# Minibinder variants against ribosome maturation factor RimM

Target, RimM from Eubacteriales: MTEYFELGRILKPQGIKGEVKLDAFTDGLSRFLDLEFVYFKKTEYERVDIENARIDARYAYLKLRGIDTRDDAEKLRGTLLYIDRAHAAKLPEGAFYIQDLIGCTVKDDTGKALGILQDILQNGAADVYVVKLEKGTCMFPAVGHIVLVRDIENGVITVDAQRLAEVAVYDI

Starting binder, 67 residues: RRKSLEALGLRKLNMDDPEDAARMLREVIEIYKEEAKKQGGKTARMLNRAADRLEGVLKEVEEEIAQ

Backbone model:
Amino acid sequence: MTEYFELGRILKPQGIKGEVKLDAFTDGLSRFLDLEFVYFKKTEYERVDIENARIDARYAYLKLRGIDTRDDAEKLRGTLLYIDRAHAAKLPEGAFYIQDLIGCTVKDDTGKALGILQDILQNGAADVYVVKLEKGTCMFPAVGHIVLVRDIENGVITVDAQRLAEVAVYDI
Amino acid sequence: RRKSLEALGLRKLNMDDPEDAARMLREVIEIYKEEAKKQGGKTARMLNRAADRLEGVLKEVEEEIAQ
Repeated sequence: MTEYFELGRILKPQGIKGEVKLDAFTDGLSRFLDLEFVYFKKTEYERVDIENARIDARYAYLKLRGIDTRDDAEKLRGTLLYIDRAHAAKLPEGAFYIQDLIGCTVKDDTGKALGILQDILQNGAADVYVVKLEKGTCMFPAVGHIVLVRDIENGVITVDAQRLAEVAVYDI
Repeated sequence: RRKSLEALGLRKLNMDDPEDAARMLREVIEIYKEEAKKQGGKTARMLNRAADRLEGVLKEVEEEIAQ
């Protein structure tokens, strides 16, 4: 399981007092209003406190401790921000972070291993899983009557063999 | 950017029931068509071809229901 999650990337300075504009990778921007710190990743994950946060419809704006000028903020352009698992948002039942799913072994309910989850194509209603096979790839919708179990603890995703056979798309 | 995935809880479907089979097929067809619009090239063609095949299957299931 992932110990640190990517929260977003600093796009640019905002104003002259060190605030940074963040392109968030999460769906819920309001969570930034309650966060007390984030992490930078250099050689190790380094904690940095959030002094203030604000959001609009698309972006978060953070004032980070020690980042006090536009020049300070400019040096952070492109920097990824992280949160540790213990402080990550608690997900509703049945929800998963994409970062926990990528790399899982995909097998069917007869025990046959298909491959490794390589990618998730997102759309509004449901996602499409892309599984790397021994040769080529397989795509199918990540819906509950096809994907039966997401066991991220053991790194295994189980699919319904019959339903998969009806809808899967192969590129071999 | 990749966002957190939220898997929606769906009503369990009985695929031996033609109404439930039709419901799943309609959902999958829409998903493939919508994703094909966001993709290009080979991936879009593969998804559209799969959607077309599933539409044929759906018509057969819908005819069974109508009987």

The site on RimM combines hydrophobic strand residues (Leu121, Val128, Met139, Pro141, Val169) with loops around Asn123 and His145, a helix bearing Glu166 and Val167, and the acidic Asp171. The binder meets it mainly through helices 1 and 2.

All structures and binding effects described here are computed predictions rather than measurements. Each candidate is made from, and compared with, the baseline, meaning the best design so far. Replacements are always in the binder.

## 1. Glu35 to Ala

Replacing Glu35 with Ala in helix 1 is predicted to be strongly beneficial. The glutamate lies against target Leu121 and Val128, whereas alanine only grazes target Asn123 and Val128. The binder shifts: Lys38 loses a hydrogen bond to the target backbone, but Gln39, Met46 and Ala50 gain contact with target Leu121, Met139 and Val169, respectively. Removing a long, charged group from a hydrophobic surface probably allows a better fit. Ala35 enters the baseline.

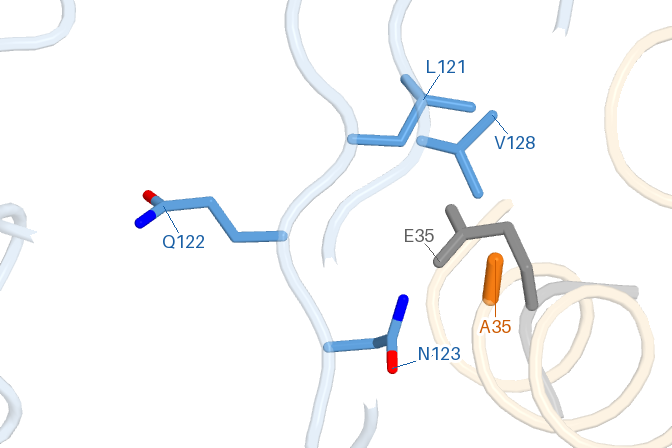
Glu35 (gray) to Ala (orange), with target Leu121, Gln122, Asn123 and Val128 in blue. Each close-up shows one of several predicted models, with close polar atoms joined by dashes; the discussion ignores those that don't recur across predictions.

## 2. Ile31 to Val

Ile31 to Val, in helix 1, is predicted to be neutral. Valine is one carbon smaller and still reaches target Ala126 and Pro141. As the pose shifts, Met24 and Glu27 meet target Arg163 and Val143, while Ala50 leaves target Val169, changes that may offset each other. The baseline keeps Ile31.

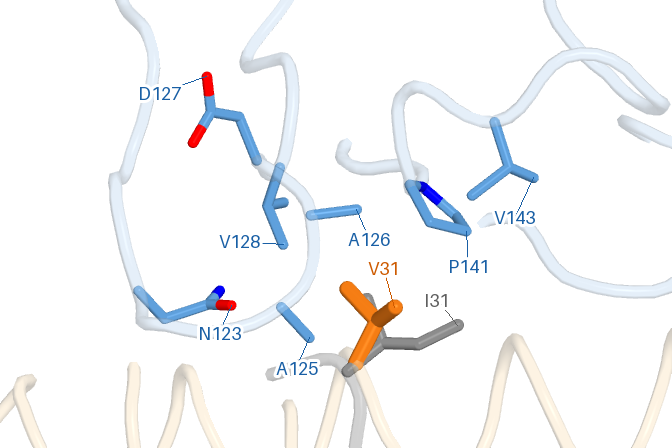
Ile31 to Val, near target Ala126, Pro141 and Val143.

## 3. Lys12 to Gly and Leu13 to Phe

Together, the loop replacements Lys12 to Gly and Leu13 to Phe are computed to be favorable. Position 12 gives up a backbone hydrogen bond to target Gln162 and contact with target Ala165. Phenylalanine rests against target Glu166, as leucine does. The pose moves, but the contacts do not explain the gain, and neither replacement can be credited alone. Both are carried forward.

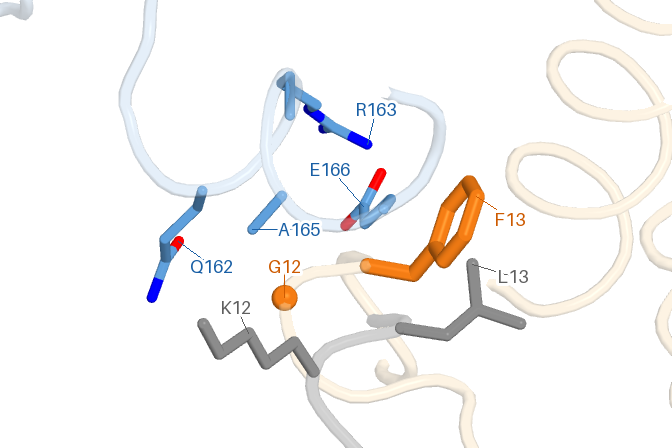
Lys12 to Gly and Leu13 to Phe, with target Gln162, Arg163, Ala165 and Glu166.

## 4. Ala35 to Asn

Changing Ala35 to Asn is predicted to be deleterious. Asparagine engages target Asn123 and Val128 more fully and hydrogen-bonds to the backbone of target Ala126. However, the binder shifts and its Tyr32 loses target Phe140. The extra bulk may cost more than the new bond returns, and Ala35 stays.

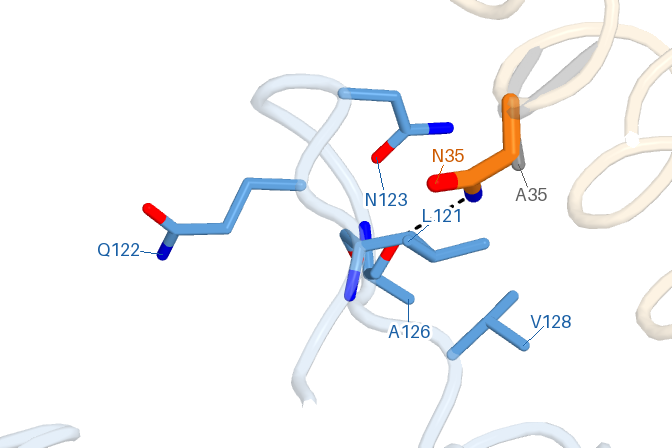
Ala35 to Asn, beside target Asn123, Ala126 and Val128.

## 5. Lys42 to Arg

The prediction for Lys42 to Arg, in helix 2, is neutral. Both side chains form a salt bridge with target Asp171, suggesting that either positive group serves. The baseline is unchanged.

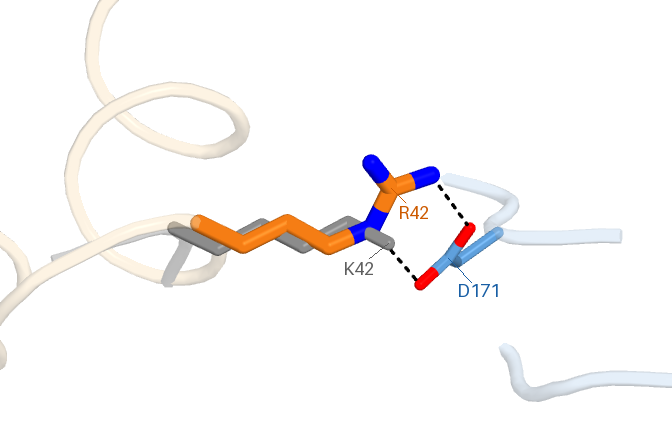
Lys42 to Arg, with target Asp171.

## 6. Lys38 to Ser and Leu47 to Met

Pairing Lys38 to Ser in helix 1 with Leu47 to Met in helix 2 is computed to be unfavorable. Position 38 trades a salt bridge with target Asp23 for a hydrogen bond to target Arg58. Met47 keeps the contact with target Met139 and adds Val169, while binder Tyr32 loses target Phe140. The lost charge pair or aromatic contact could be responsible, but the two replacements cannot be separated. Neither is kept.

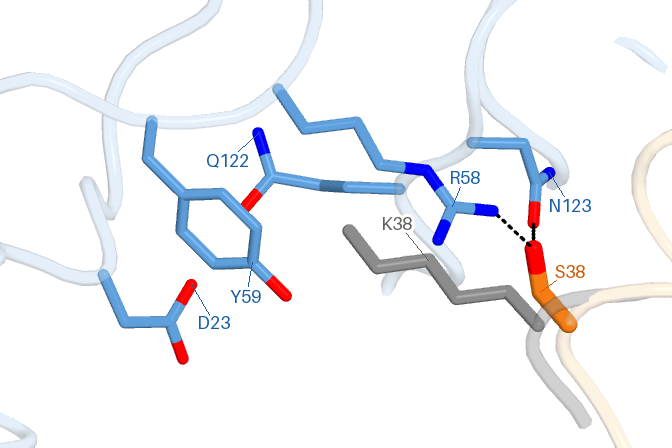
Lys38 to Ser, with target Asp23, Arg58 and Asn123.

## 7. Val28 to Met and Met46 to Asn

Val28 to Met in helix 1, combined with Met46 to Asn in helix 2, is predicted to be strongly deleterious. Position 28 retains target Pro141 and Val167. Met46 spans target Met139, Val169 and Asp171, which the short, polar asparagine hardly reaches. Lost hydrophobic cover is a plausible cause, although crowding at position 28 may contribute. The baseline stands.

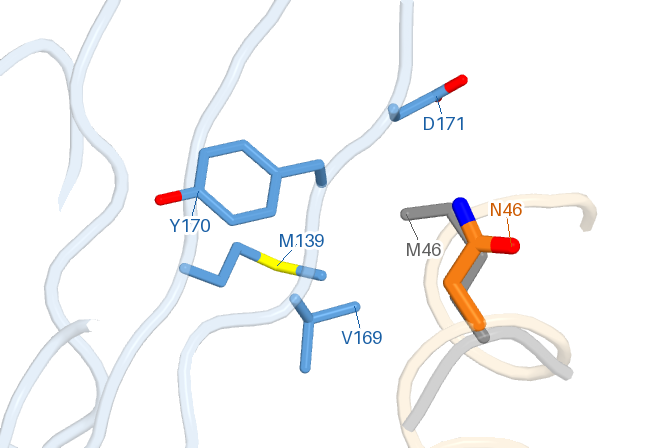
Met46 to Asn, facing target Met139, Val169 and Asp171.

## 8. Gln39 to Tyr

In the loop between the helices, Gln39 to Tyr is computed to make little difference. Tyrosine preserves the contact with target Leu121 and adds a hydrogen bond to the backbone of target Gln122. Binder Thr43 loses target Met139, perhaps cancelling any gain. Gln39 remains.

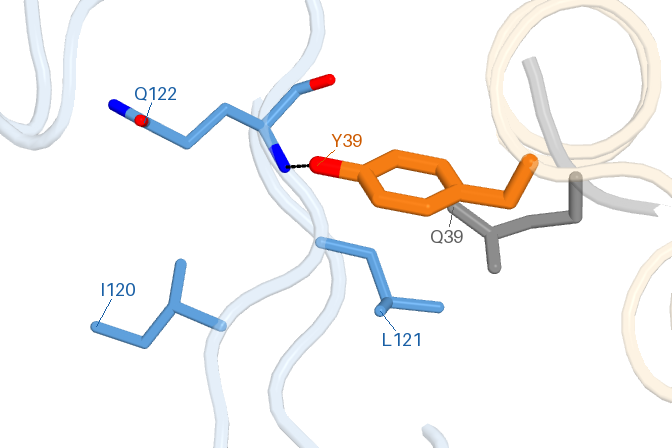
Gln39 to Tyr, beside target Ile120, Leu121 and Gln122.

## 9. Gly12 to Asn

Gly12 to Asn is predicted to be neutral. Glycine only brushes target Gln162 and Glu166, and asparagine makes no lasting contact. This loop position apparently does not require glycine's flexibility, though the baseline retains it.

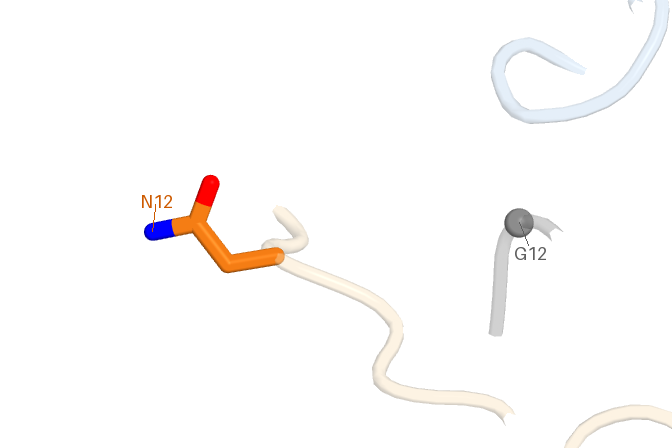
Gly12 to Asn, with the old binder overlaid on the new pose and no target residue near enough to draw.

## 10. Phe13 to Lys and Ile31 to Leu

The combination of Phe13 to Lys and Ile31 to Leu is computed to be unfavorable. Lysine loses the ring's contact with target Glu166. Leu31 keeps target Ala126 and forms a backbone hydrogen bond to target Asn123, but leaves Pro141. In the shifted pose, binder Tyr32 also separates from target Val128 and Phe140. Either replacement could underlie this disturbance, and neither is adopted.

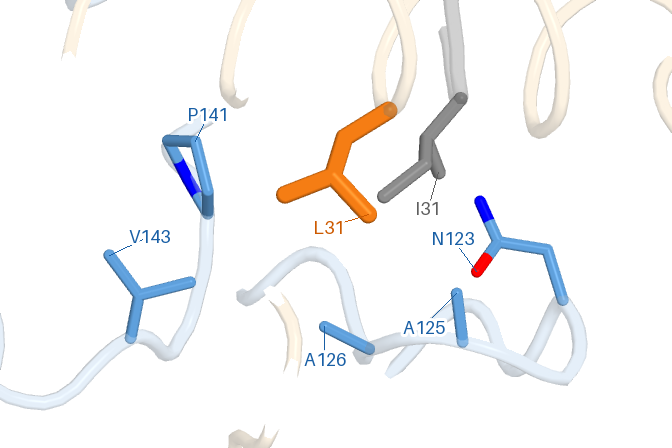
Ile31 to Leu, with the old binder overlaid on the new pose, near target Asn123, Ala126 and Pro141.

## 11. Phe13 to Glu and Ile31 to Tyr

Phe13 to Glu with Ile31 to Tyr is predicted to be strongly deleterious. The complex cannot be placed reliably, so there are no new contacts to interpret. Judging from the baseline, glutamate might repel target Glu166, and tyrosine might be too large for the space at target Ala126 and Pro141. Both are discarded.

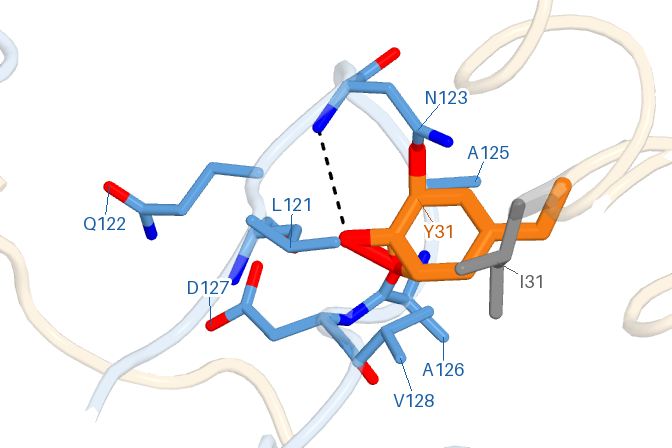
Ile31 to Tyr, drawn with target Asn123, Ala126 and Val128.

## 12. Ala35 to Glu

Returning Ala35 to Glu is computed to be highly unfavorable. Where alanine makes only light contact, glutamate again presses against target Leu121 and Val128. The pose shifts, pulling Tyr32 from target Val128 and Phe140, and Glu34 from target Asn123. As in candidate 4, a larger residue here seems to displace its neighbors. Ala35 is retained.

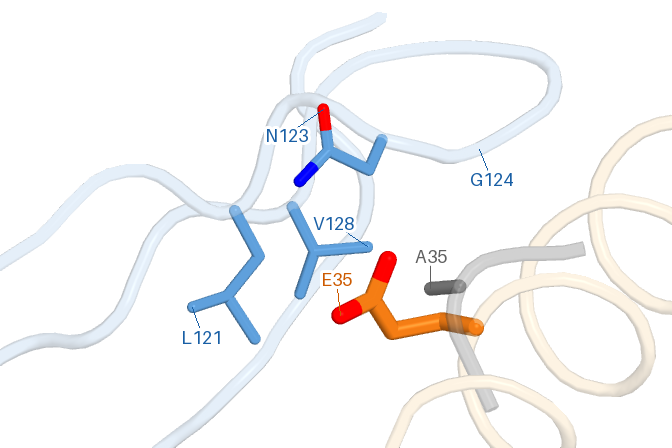
Ala35 to Glu, with target Leu121, Asn123 and Val128.

## 13. Phe13 to Leu and Ile31 to Met

A deleterious effect is predicted for Phe13 to Leu plus Ile31 to Met. Leucine fails to hold target Glu166, while methionine reaches target Val143 as well as Ala126 and Pro141. The binder moves, bringing its first two arginines to target Tyr97, Ile98 and Gln99 but taking Tyr32 off target Phe140. The added contacts apparently do not compensate. Each replacement's share is unknown, and the baseline takes neither.

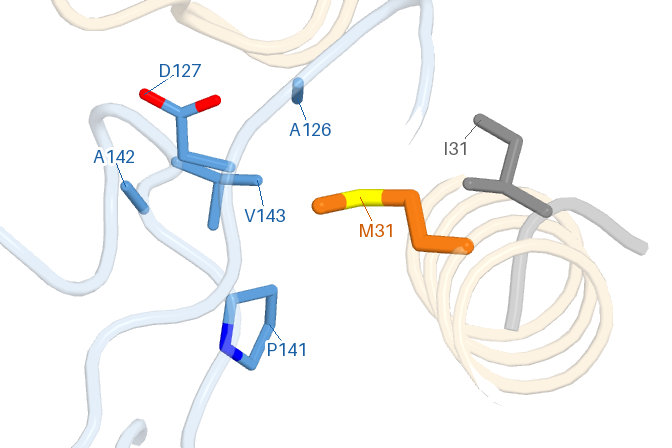
Ile31 to Met, with the old binder overlaid on the new pose, beside target Ala126, Pro141 and Val143.

## 14. Arg53 to Gln

Arg53 to Gln, in helix 2, is predicted to be neutral. In the baseline, arginine merely skims target Glu166, Val167 and Ala168, so probably little is lost when glutamine makes no stable contact. Arg53 stays.

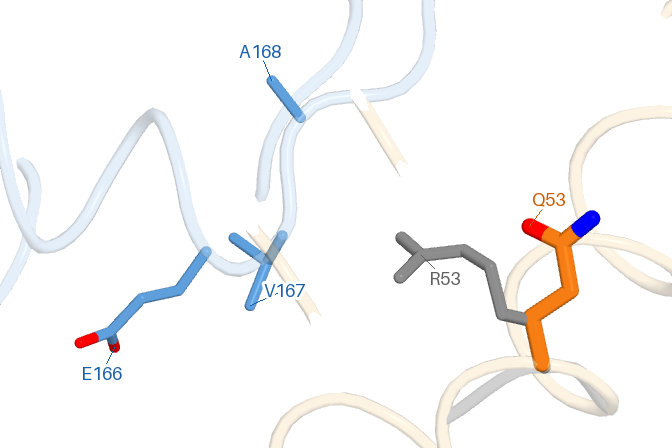
Arg53 to Gln, near target Glu166, Val167 and Ala168.

## 15. Ala35 to Ser

No appreciable change is computed for Ala35 to Ser. Like alanine, serine sits lightly against target Asn123 and Val128, and it also grazes Leu121, although binder Glu34 loses target Asn123. Some polarity seems acceptable provided the side chain is small. The baseline keeps alanine.

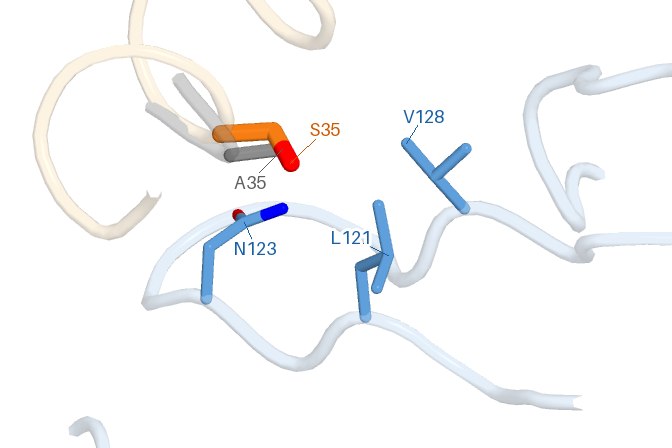
Ala35 to Ser, with target Leu121, Asn123 and Val128.

## 16. Ile31 to Ala

Replacing Ile31 with Ala is predicted to be beneficial. Alanine still contacts target Ala126 and Pro141. Along helix 1, Glu30 and Glu34 now reach target Ala125, and Asp20 hydrogen-bonds to target His145. In helix 2, Met46 loses target Met139 and Ala50 loses target Val169. A methyl group may let helix 1 settle against the target loops in a way that the branched valine and isoleucine do not. Ala31 joins the baseline.

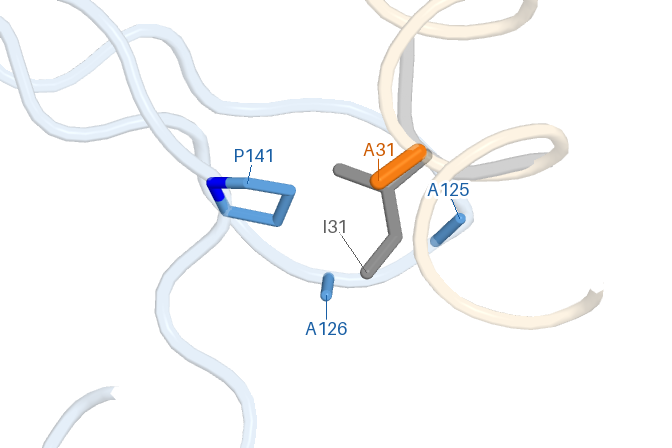
Ile31 to Ala, with the old binder overlaid on the new pose, near target Ala125, Ala126 and Pro141.

## 17. Asp20 to Glu

Asp20 to Glu, in helix 1, is computed to be unfavorable. Both acids hydrogen-bond to target His145, and binder Glu27 gains target Val143, so the contacts do not account for the result. Asp20 is kept.

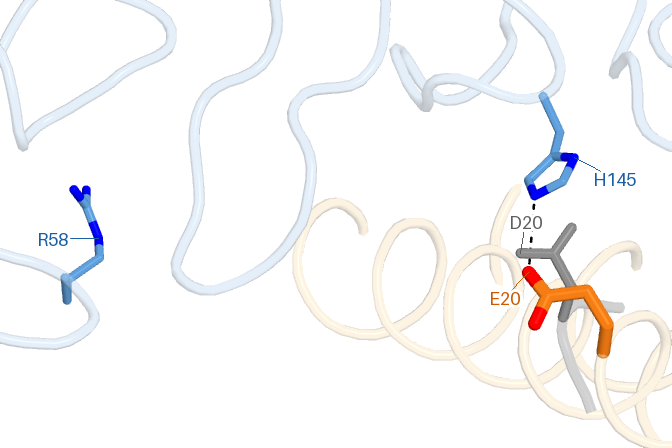
Asp20 to Glu, with target Arg58 and His145.

## Best design

Candidate 16 is the best overall and is predicted to bind far better than the start. It carries Lys12 to Gly, Leu13 to Phe, Ile31 to Ala and Glu35 to Ala.

Final sequence: RRKSLEALGLRGFNMDDPEDAARMLREVIEAYKEAAKKQGGKTARMLNRAADRLEGVLKEVEEEIAQ

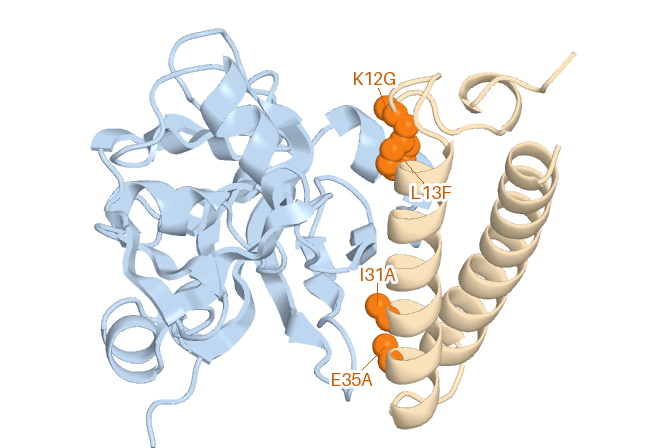
The final complex, with the target pale blue, the binder pale orange and side chains that differ from the start as orange spheres.

## What RimM wants from a binder

The predictions favor small side chains where helix 1 meets the target: alanine at position 31, and alanine or serine at 35. These flank Tyr32, which in the final model contacts target Val128, Phe140, Pro141 and Val169 and hydrogen-bonds to the backbones of target Met139 and Val167. Binder Met24, Val28, Met46, Leu47 and Leu54 supply further hydrophobic contact.

Around this center, the predictions accept lysine or arginine at 42 opposite target Asp171, and prefer aspartate to glutamate at 20 beside target His145. Positions 12, 39 and 53 tolerate the single replacements tried.

The clearest things to avoid are glutamate and, less severely, asparagine at 35. Paired replacements give less certain warnings: leucine, methionine or tyrosine at 31 with loss of Phe13, Met28 with Asn46, and Ser38 with Met47. Several unfavorable candidates gain contacts while drawing Tyr32 away from target Phe140, so the predictions appear to favor preserving that central fit over adding contacts around it.